Mutating a minibinder against a GYD domain protein

The binder covered a mixed surface on its target, a GYD domain protein from Actinomycetes. A helical stretch offered hydrophobic side chains interspersed with charged ones, while the neighbouring strands and loop presented acidic groups and exposed backbone.

Target sequence: MPTFVYLGNYTASGLEGAMRDGFESRVTAVSDLLEAHGGKLLQMGFCLGEYDFVIVADVPDRKTALIAPMVAGAAGTVSVSTIELISAIEMSEVASMAKSSDFRVAGSGGN

Starting minibinder, 93 residues: SFEEELEAARGLSSSERRERLEEIMESAVPERKRIKLRLIAVFDRSERLKENGGSGDSQRRAAAEYARLKQQFVDIDAKLSQLRAALAAVESN

Folding the sequences together gives this model.
């Protein structure tokens, strides 16, 4: 199941809503949304740097990964950058496949 | 003004423009944090005044301060959005 990271910032209305609802309530809302679509919240934290929050989640596929940022973005409460993580095992498999692959580098054909 | 700073950056070379935009961003991010923390503190005070029956004057002053900080938060977010868009345009060129 692919893992995604969401880096987010609240709009003014989103921050006001989070303060009224309570930040623990926002974690529950994110968890509920993910679980409704077969995903799982792995961690959510609130930040003091460039981002207001970070979410780490497992989701069944890429279209499911887009639901949370699309719903929240359309509501005008957050802006979200979405990052797909590739596991170390998957990266090793890609490297093995690349090592055994032939590629004609541009200009290497010699004519 | 902020608009003047963005306009002045357009007249620079790509590398100078990137550097200038990054400098403005470096000051804007901590400013947003300061406004956010003030906004949270005033929100909490304002809610306590409503719960505890604070005077009408104290409630109005807290509400006015919250409204000013909320507008500052909207303004700094708009500036950061414009900075990020300007920086992305430099990086894609």
């Amino acid at each position: 199941m692919p893992t995604f990271v969401y880096l987010g910032n609240y709009t003014a209305s989103g921050l006001e809503g989070a303060m009224r609802d309570g930040f623990e309530s926002r974690v529950t809302a994110v968890s509920d949304l993910l679980e409704a679509h077969g995903g799982k919240l792995l961690q959510m934290g609130f930040c003091l740097g460039e981002y207001d929050f970070v979410i780490v989640a497992d989701v069944p596929d890429r279209k499911t990964a887009l639901i949370a940022p699309m719903v929240a973005g359309a509501a005008g409460t957050v802006s979200v950058s979405t990052i797909e993580l590739i596991s170390a095992i998957e990266m090793s498999e890609v490297a093995s496949m690349a090592k055994s692959s032939d590629f004609r580098v541009a200009g290497s054909g010699g004519n | 003004s902020f608009e003047e700073e963005l306009e002045a950056a357009r007249g620079l070379s790509s590398s100078e423009r990137r550097e200038r935009l990054e400098e403005i961003m470096e000051s804007a991010v901590p400013e947003r944090k300061r406004i956010k923390l003030r906004l949270i503190a005033v929100f909490d005070r304002s809610e306590r005044l409503k719960e505890n029956g604070g005077s009408g004057d104290s409630q109005r002053r807290a509400a006015a301060e919250y409204a000013r900080l909320k507008q500052q938060f909207v303004d700094i977010d708009a500036k950061l959005s414009q900075l990020r868009a300007a920086l992305a345009a430099v990086e894609s060129n």

The binder met this surface with its second and third helices. Its Ile40, Phe43, Tyr66, Lys70 and Phe73 faced the target's helical stretch from Ala12 to Arg20, while its Val29, Arg32, Lys33, Lys36 and Arg84 gathered around target residues Cys47 to Asp52. Every structure and binding outcome described here was computed rather than measured. Each variant was made from the running best, initially the starting design, and compared with it.

1. Phe43Lys with Glu47Asp, both in helix 2, was predicted to be severely damaging. Binder Phe43 had rested against target Met19 and Arg20, whereas binder Glu47 had no lasting contact. The variant could not be placed reliably on the target and was dropped. Trading an aromatic ring for a positive charge beside an arginine was the likelier cause, although the mutations were not separated.

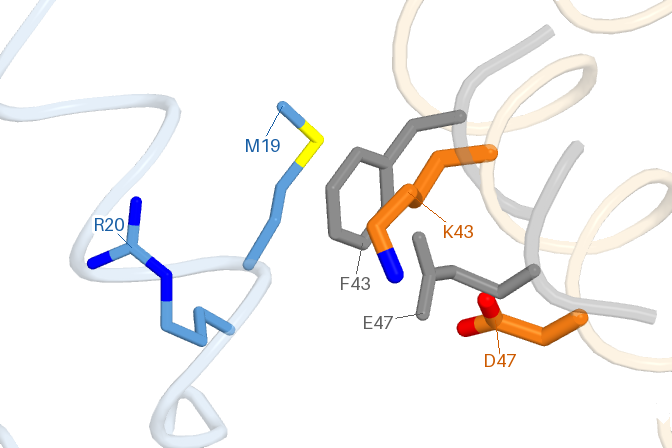
Phe43Lys and Glu47Asp with target Met19 and Arg20, with old side chains in gray, new ones in orange and target residues in blue. Each close-up shows one of several predicted models, with close polar atoms joined by dashes; the text counts only contacts that most of the models share.

2. Lys36His in helix 2 with Arg84Glu in helix 3 gave a poorer predicted binder. Lys36 had formed a salt bridge with target Asp52 and a hydrogen bond to the backbone of target Cys47. Histidine lost both but hydrogen-bonded to Asp52, while Glu84 gave up the salt bridge to target Glu50. Binder Lys33 took over the bonds Lys36 had made, apparently without compensating in full, and the starting design stayed.

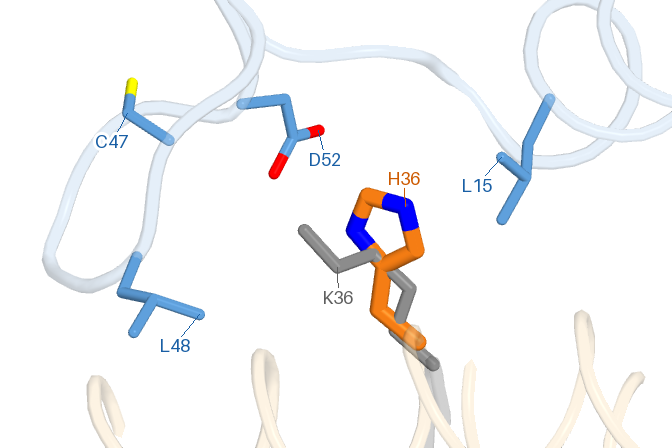
Lys36His with target Leu15, Cys47, Leu48 and Asp52.

3. Met25Lys in helix 2 with Lys70Leu in helix 3 was predicted to be advantageous. Met25 had made no consistent contact, but lysine formed a salt bridge with target Glu50. Lys70 had touched target Ala12 and paired with target Glu16; leucine simply lay against Glu16, which now accepted a hydrogen bond from binder Tyr66. Either the new charge pair or this rearrangement could have supplied the gain. Both mutations entered the running best.

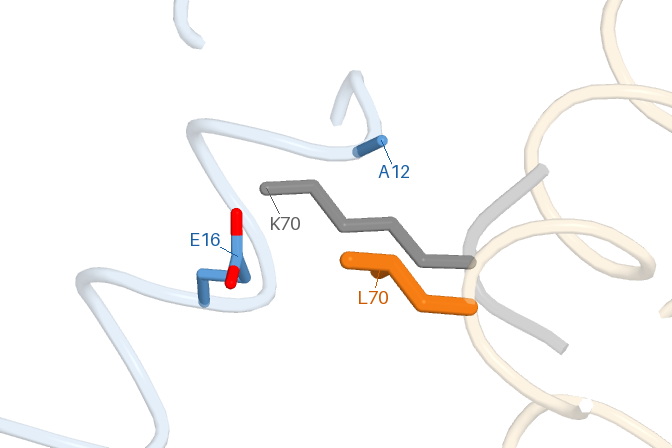
Lys70Leu with target Ala12 and Glu16.

4. With Phe43Val in helix 2 and Val74Asn in helix 3, the modelled interaction got much weaker. No dependable bound arrangement emerged, and neither mutation was kept. Val74 had only grazed target Ala12, so suspicion fell on position 43. Valine is hydrophobic but was probably too short to replace the ring against target Met19 and Arg20, though Asn74 may have contributed.

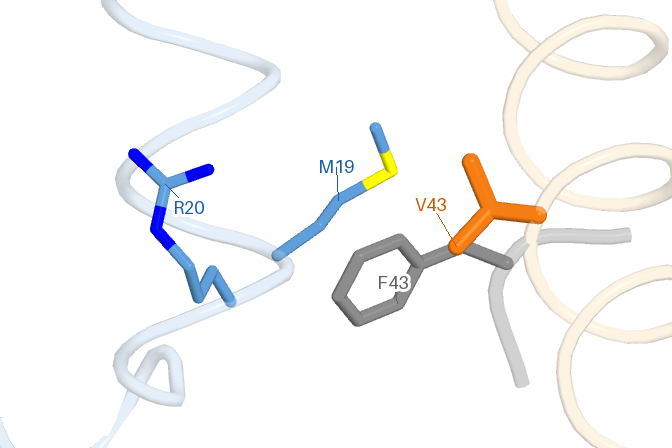
Phe43Val with target Met19 and Arg20.

5. The variant carrying Val29Asn in helix 2 and Arg84Tyr in helix 3 was predicted to bind more weakly and was set aside. Both positions faced target Glu50. Asparagine hardly reached it, where valine had sat snugly, and tyrosine offered a neutral hydrogen bond in place of arginine's salt bridge. Either change could have loosened the hold on this glutamate.

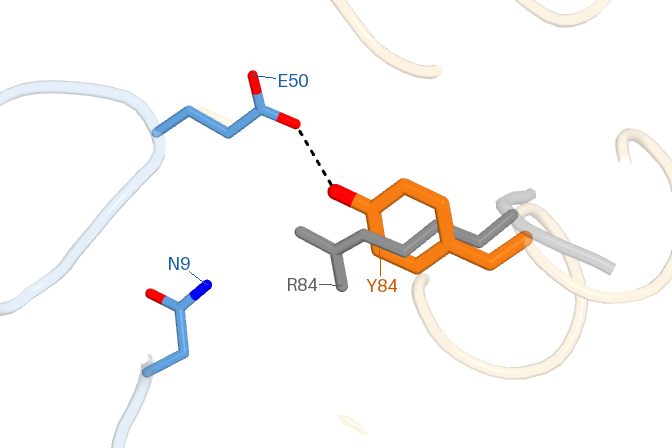
Arg84Tyr with target Asn9 and Glu50.

6. Leu39Phe alone, in helix 2, produced a far poorer predicted binder. Leucine had contacted target Met19, and phenylalanine reached target Leu15 as well. However, binder Tyr66 lost its packing against Met19, and binder Leu70 came away from target Glu16. The larger ring seemed to win its extra contact by displacing helix 3 residues, so leucine remained.

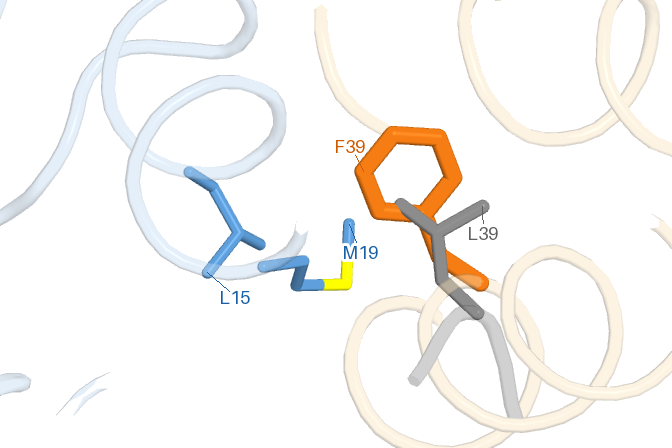
Leu39Phe with target Leu15 and Met19.

7. Combining Lys36Glu with Leu39Phe was predicted to be highly damaging, and the pair was discarded. Glu36 touched target Leu15 but put a negative charge beside target Asp52, formerly its salt-bridge partner. Binder Lys33 stepped in at target Cys47 and Asp52, while binder Tyr66 and Leu70 lost the same packing as before. Because Leu39Phe alone had caused a large drop, the cost of the likely repulsion could not be judged.

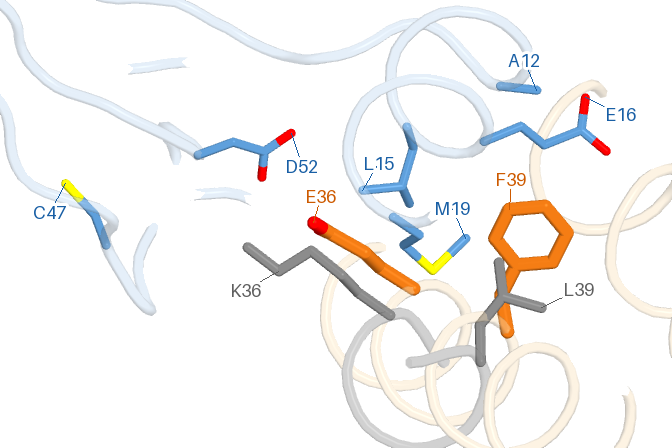
Lys36Glu and Leu39Phe with target Leu15, Glu16, Met19, Cys47 and Asp52.

8. Asp77Arg, in helix 3, made the modelled interaction weaker. Aspartate had only skimmed target Tyr10, Thr11 and Ala12. Arginine lay against Tyr10 and Thr11 and hydrogen-bonded to the Tyr10 backbone, but binder Arg32 lost its own bond to that backbone and bonded to target Asn9 instead. The new arginine appeared to compete for a site that was already well served, and it was not retained.

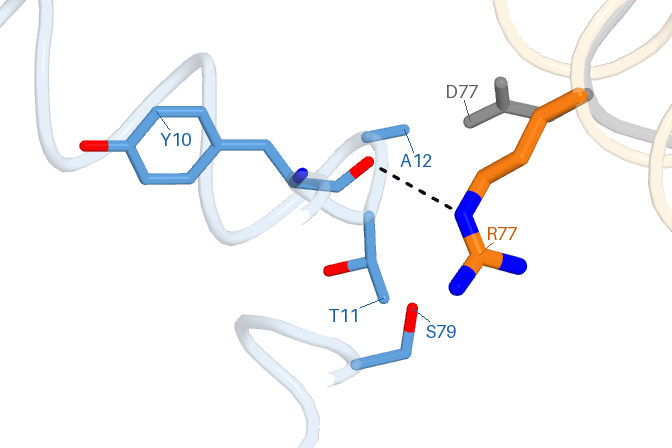
Asp77Arg with target Tyr10, Thr11, Ala12 and Ser79.

9. With Arg32Asn, in helix 2, the design was predicted to bind much more weakly. Arginine had linked the backbone of target Tyr10 with the carboxylate of target Asp52, whereas the short, neutral asparagine held no stable contact. Binder Lys36 also lost its bond to target Cys47, and new contacts between binder Lys33 and the target loop did not rescue the variant. This single mutation pointed to Arg32, which stayed, as an anchor.

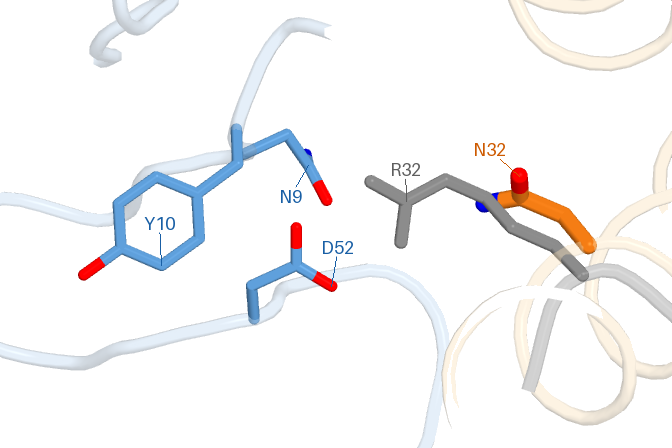
Arg32Asn with target Asn9, Tyr10 and Asp52.

10. Tyr66Trp with Leu70Ile, both in helix 3, was predicted to be damaging and went no further. Tryptophan lay against target Glu16 and Met19 but lacked tyrosine's hydrogen bond to Glu16. Isoleucine left Glu16 and merely brushed target Ala12. Binder Lys50 also came near the similarly charged target Arg20, so lost bonding, looser packing and repulsion were all plausible contributors.

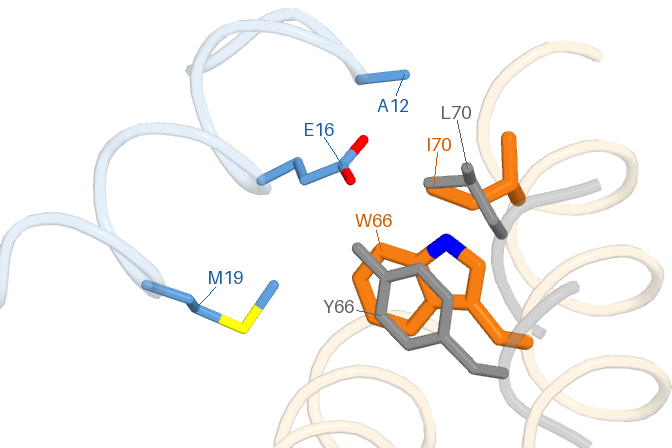
Tyr66Trp and Leu70Ile with target Ala12, Glu16 and Met19.

11. Leu37Met, in helix 2, was predicted to be tolerated, with no clear gain. Both side chains made only glancing contact with target Leu48, suggesting that this marginal position could accept either of two similarly sized hydrophobic residues. The running best kept leucine.

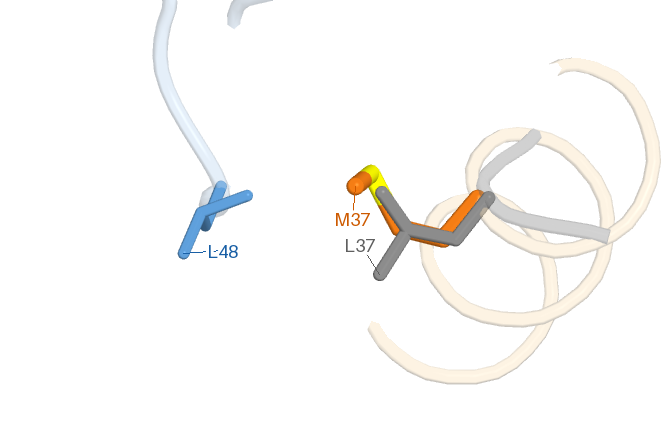
Leu37Met with target Leu48.

12. Lys33Arg in helix 2 with Asp77Glu in helix 3 left the modelled interaction about the same. Arginine leaned on target Leu48 as lysine had, and glutamate scarcely reached target Tyr10. Binder Leu37 settled against Leu48 without evident benefit. Both mutations preserved charge and added no polar bond, which probably explained the level result, and neither was adopted.

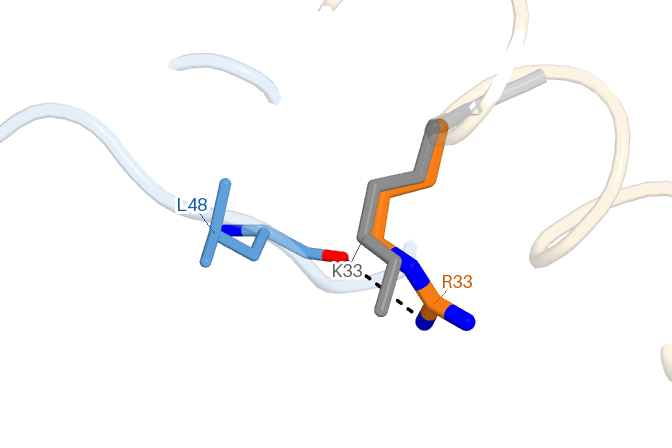
Lys33Arg with target Leu48.

13. Arg32Lys with Lys33Phe yielded a poorer predicted binder. Lys32 kept the salt bridge with target Asp52 but hydrogen-bonded to target Asn9 and the Glu50 backbone instead of the Tyr10 backbone. Phe33 maintained the contact with target Leu48. Positive charge at position 32 may have been insufficient without arginine's geometry, or the ring may have suited its polar surroundings badly. The running best was unchanged.

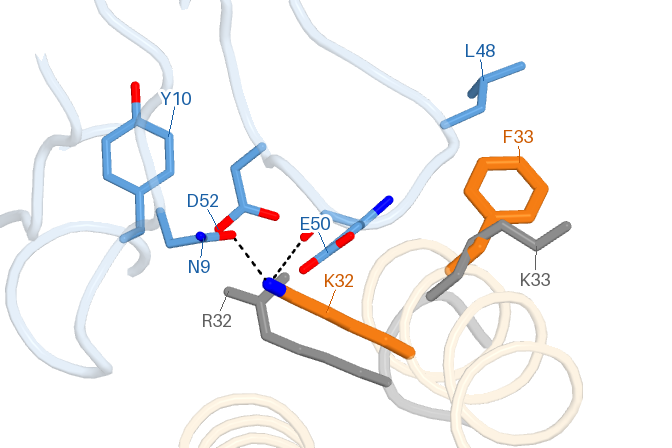
Arg32Lys and Lys33Phe with target Asn9, Tyr10, Leu48, Glu50 and Asp52.

14. With Lys33Gln alone, the design was predicted to bind more tightly. Glutamine preserved the packing against target Leu48 and added hydrogen bonds to the backbone of target Gly49 and to target Asp52, while binder Leu37 closed onto Leu48. An amide can both donate and accept hydrogen bonds, and it may have fitted beside binder Arg32 and Lys36 more easily than another positive charge. Consistent with this, Lys33 had bonded to this region only when one of those neighbours was replaced. Gln33 joined the running best.

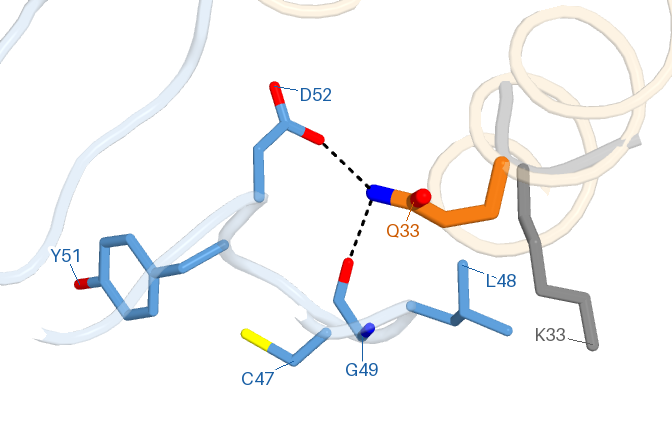
Lys33Gln with target Cys47, Leu48, Gly49, Tyr51 and Asp52.

15. Val74Asp, in helix 3, was predicted to be tolerated but brought no improvement. Aspartate sat more closely against target Ala12 than valine had. An alanine methyl group offers a carboxylate no polar partner, which may be why the closer contact earned nothing. Valine was retained.

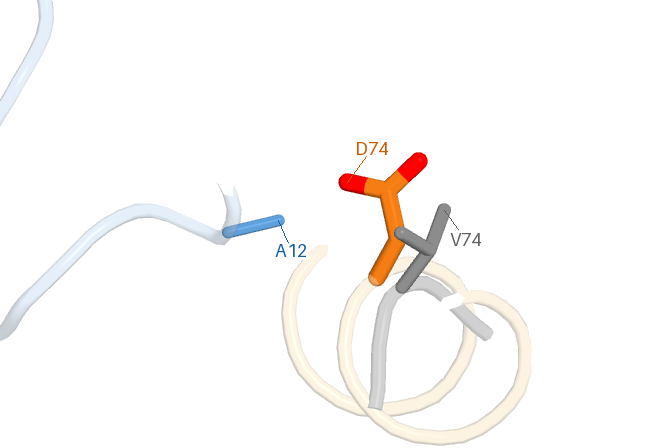
Val74Asp with target Ala12.

16. Lys25Glu with Lys36Tyr, both in helix 2, made the modelled interaction far weaker. Glu25 lost the salt bridge to target Glu50. Tyr36 still lay against target Leu15 and Asp52, but without lysine's salt bridge or its bond to the target Cys47 backbone. Binder Gln33 also lost its bond to Asp52, and binder Leu39 left target Met19. Stripping positive charge from opposite the acidic patch was a likely cause, though each mutation's share was unknown. Both lysines stayed.

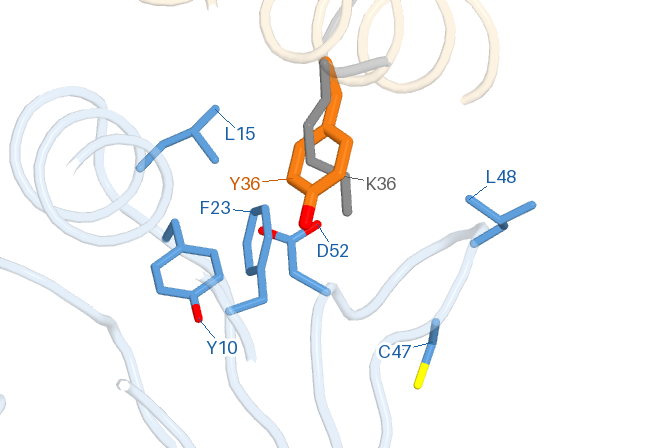
Lys36Tyr with target Tyr10, Leu15, Phe23, Cys47, Leu48 and Asp52.

17. Phe73Ile, in helix 3, was predicted to be severely damaging and was rejected. The phenyl ring had covered target Ala12 and Leu15, and with isoleucine the binder had no trustworthy position on the target. Hydrophobicity alone seemed insufficient here, since the smaller, branched side chain probably could not reproduce the ring's reach and flat face.

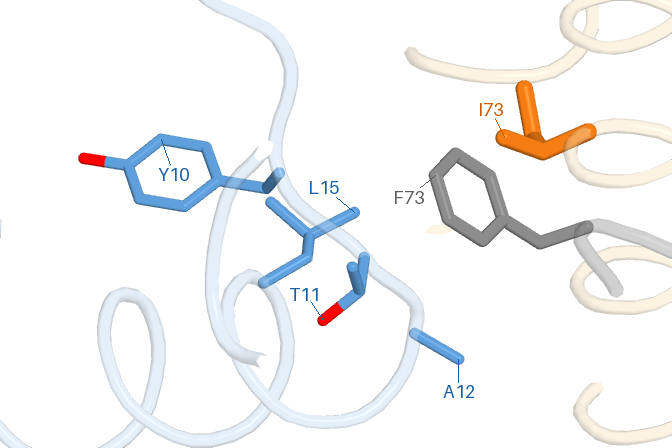
Phe73Ile with target Tyr10, Thr11, Ala12 and Leu15.

The overall best design was variant 14, carrying Met25Lys, Lys33Gln and Lys70Leu. It was a far better predicted binder than the starting design, and its interface was modelled with confidence.

Final sequence: SFEEELEAARGLSSSERRERLEEIKESAVPERQRIKLRLIAVFDRSERLKENGGSGDSQRRAAAEYARLLQQFVDIDAKLSQLRAALAAVESN

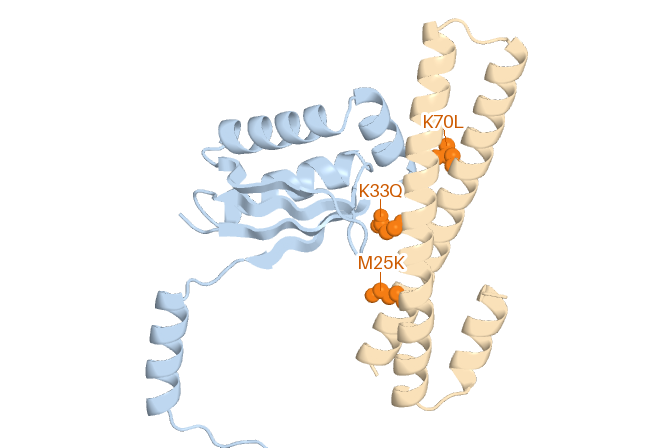
The whole final complex, with the target in pale blue, the binder in pale orange and the side chains that differ from the start as orange spheres.

Opposite the target's acidic patch, the predictions favored long, positively charged side chains: binder Arg32 and Lys36 at target Asp52, each also bonding to target backbone, and binder Lys25 and Arg84 at target Glu50. Of these, only Arg32 was tested in isolation. Beside them, binder position 33 did best as a neutral, hydrogen-bonding glutamine.

Over the target's helical stretch, the predictions favored closely fitted aromatic and aliphatic residues: binder Phe73 on target Ala12 and Leu15, and binder Leu39 on target Met19. Paired mutations also supported binder Phe43 against target Met19 and Arg20, and binder Tyr66 and Leu70 at target Glu16. The changes to avoid were replacing either phenylalanine with a smaller or charged residue, enlarging Leu39 to a ring, turning the basic residues at the acidic patch into acids, and adding a contact that displaced an established one.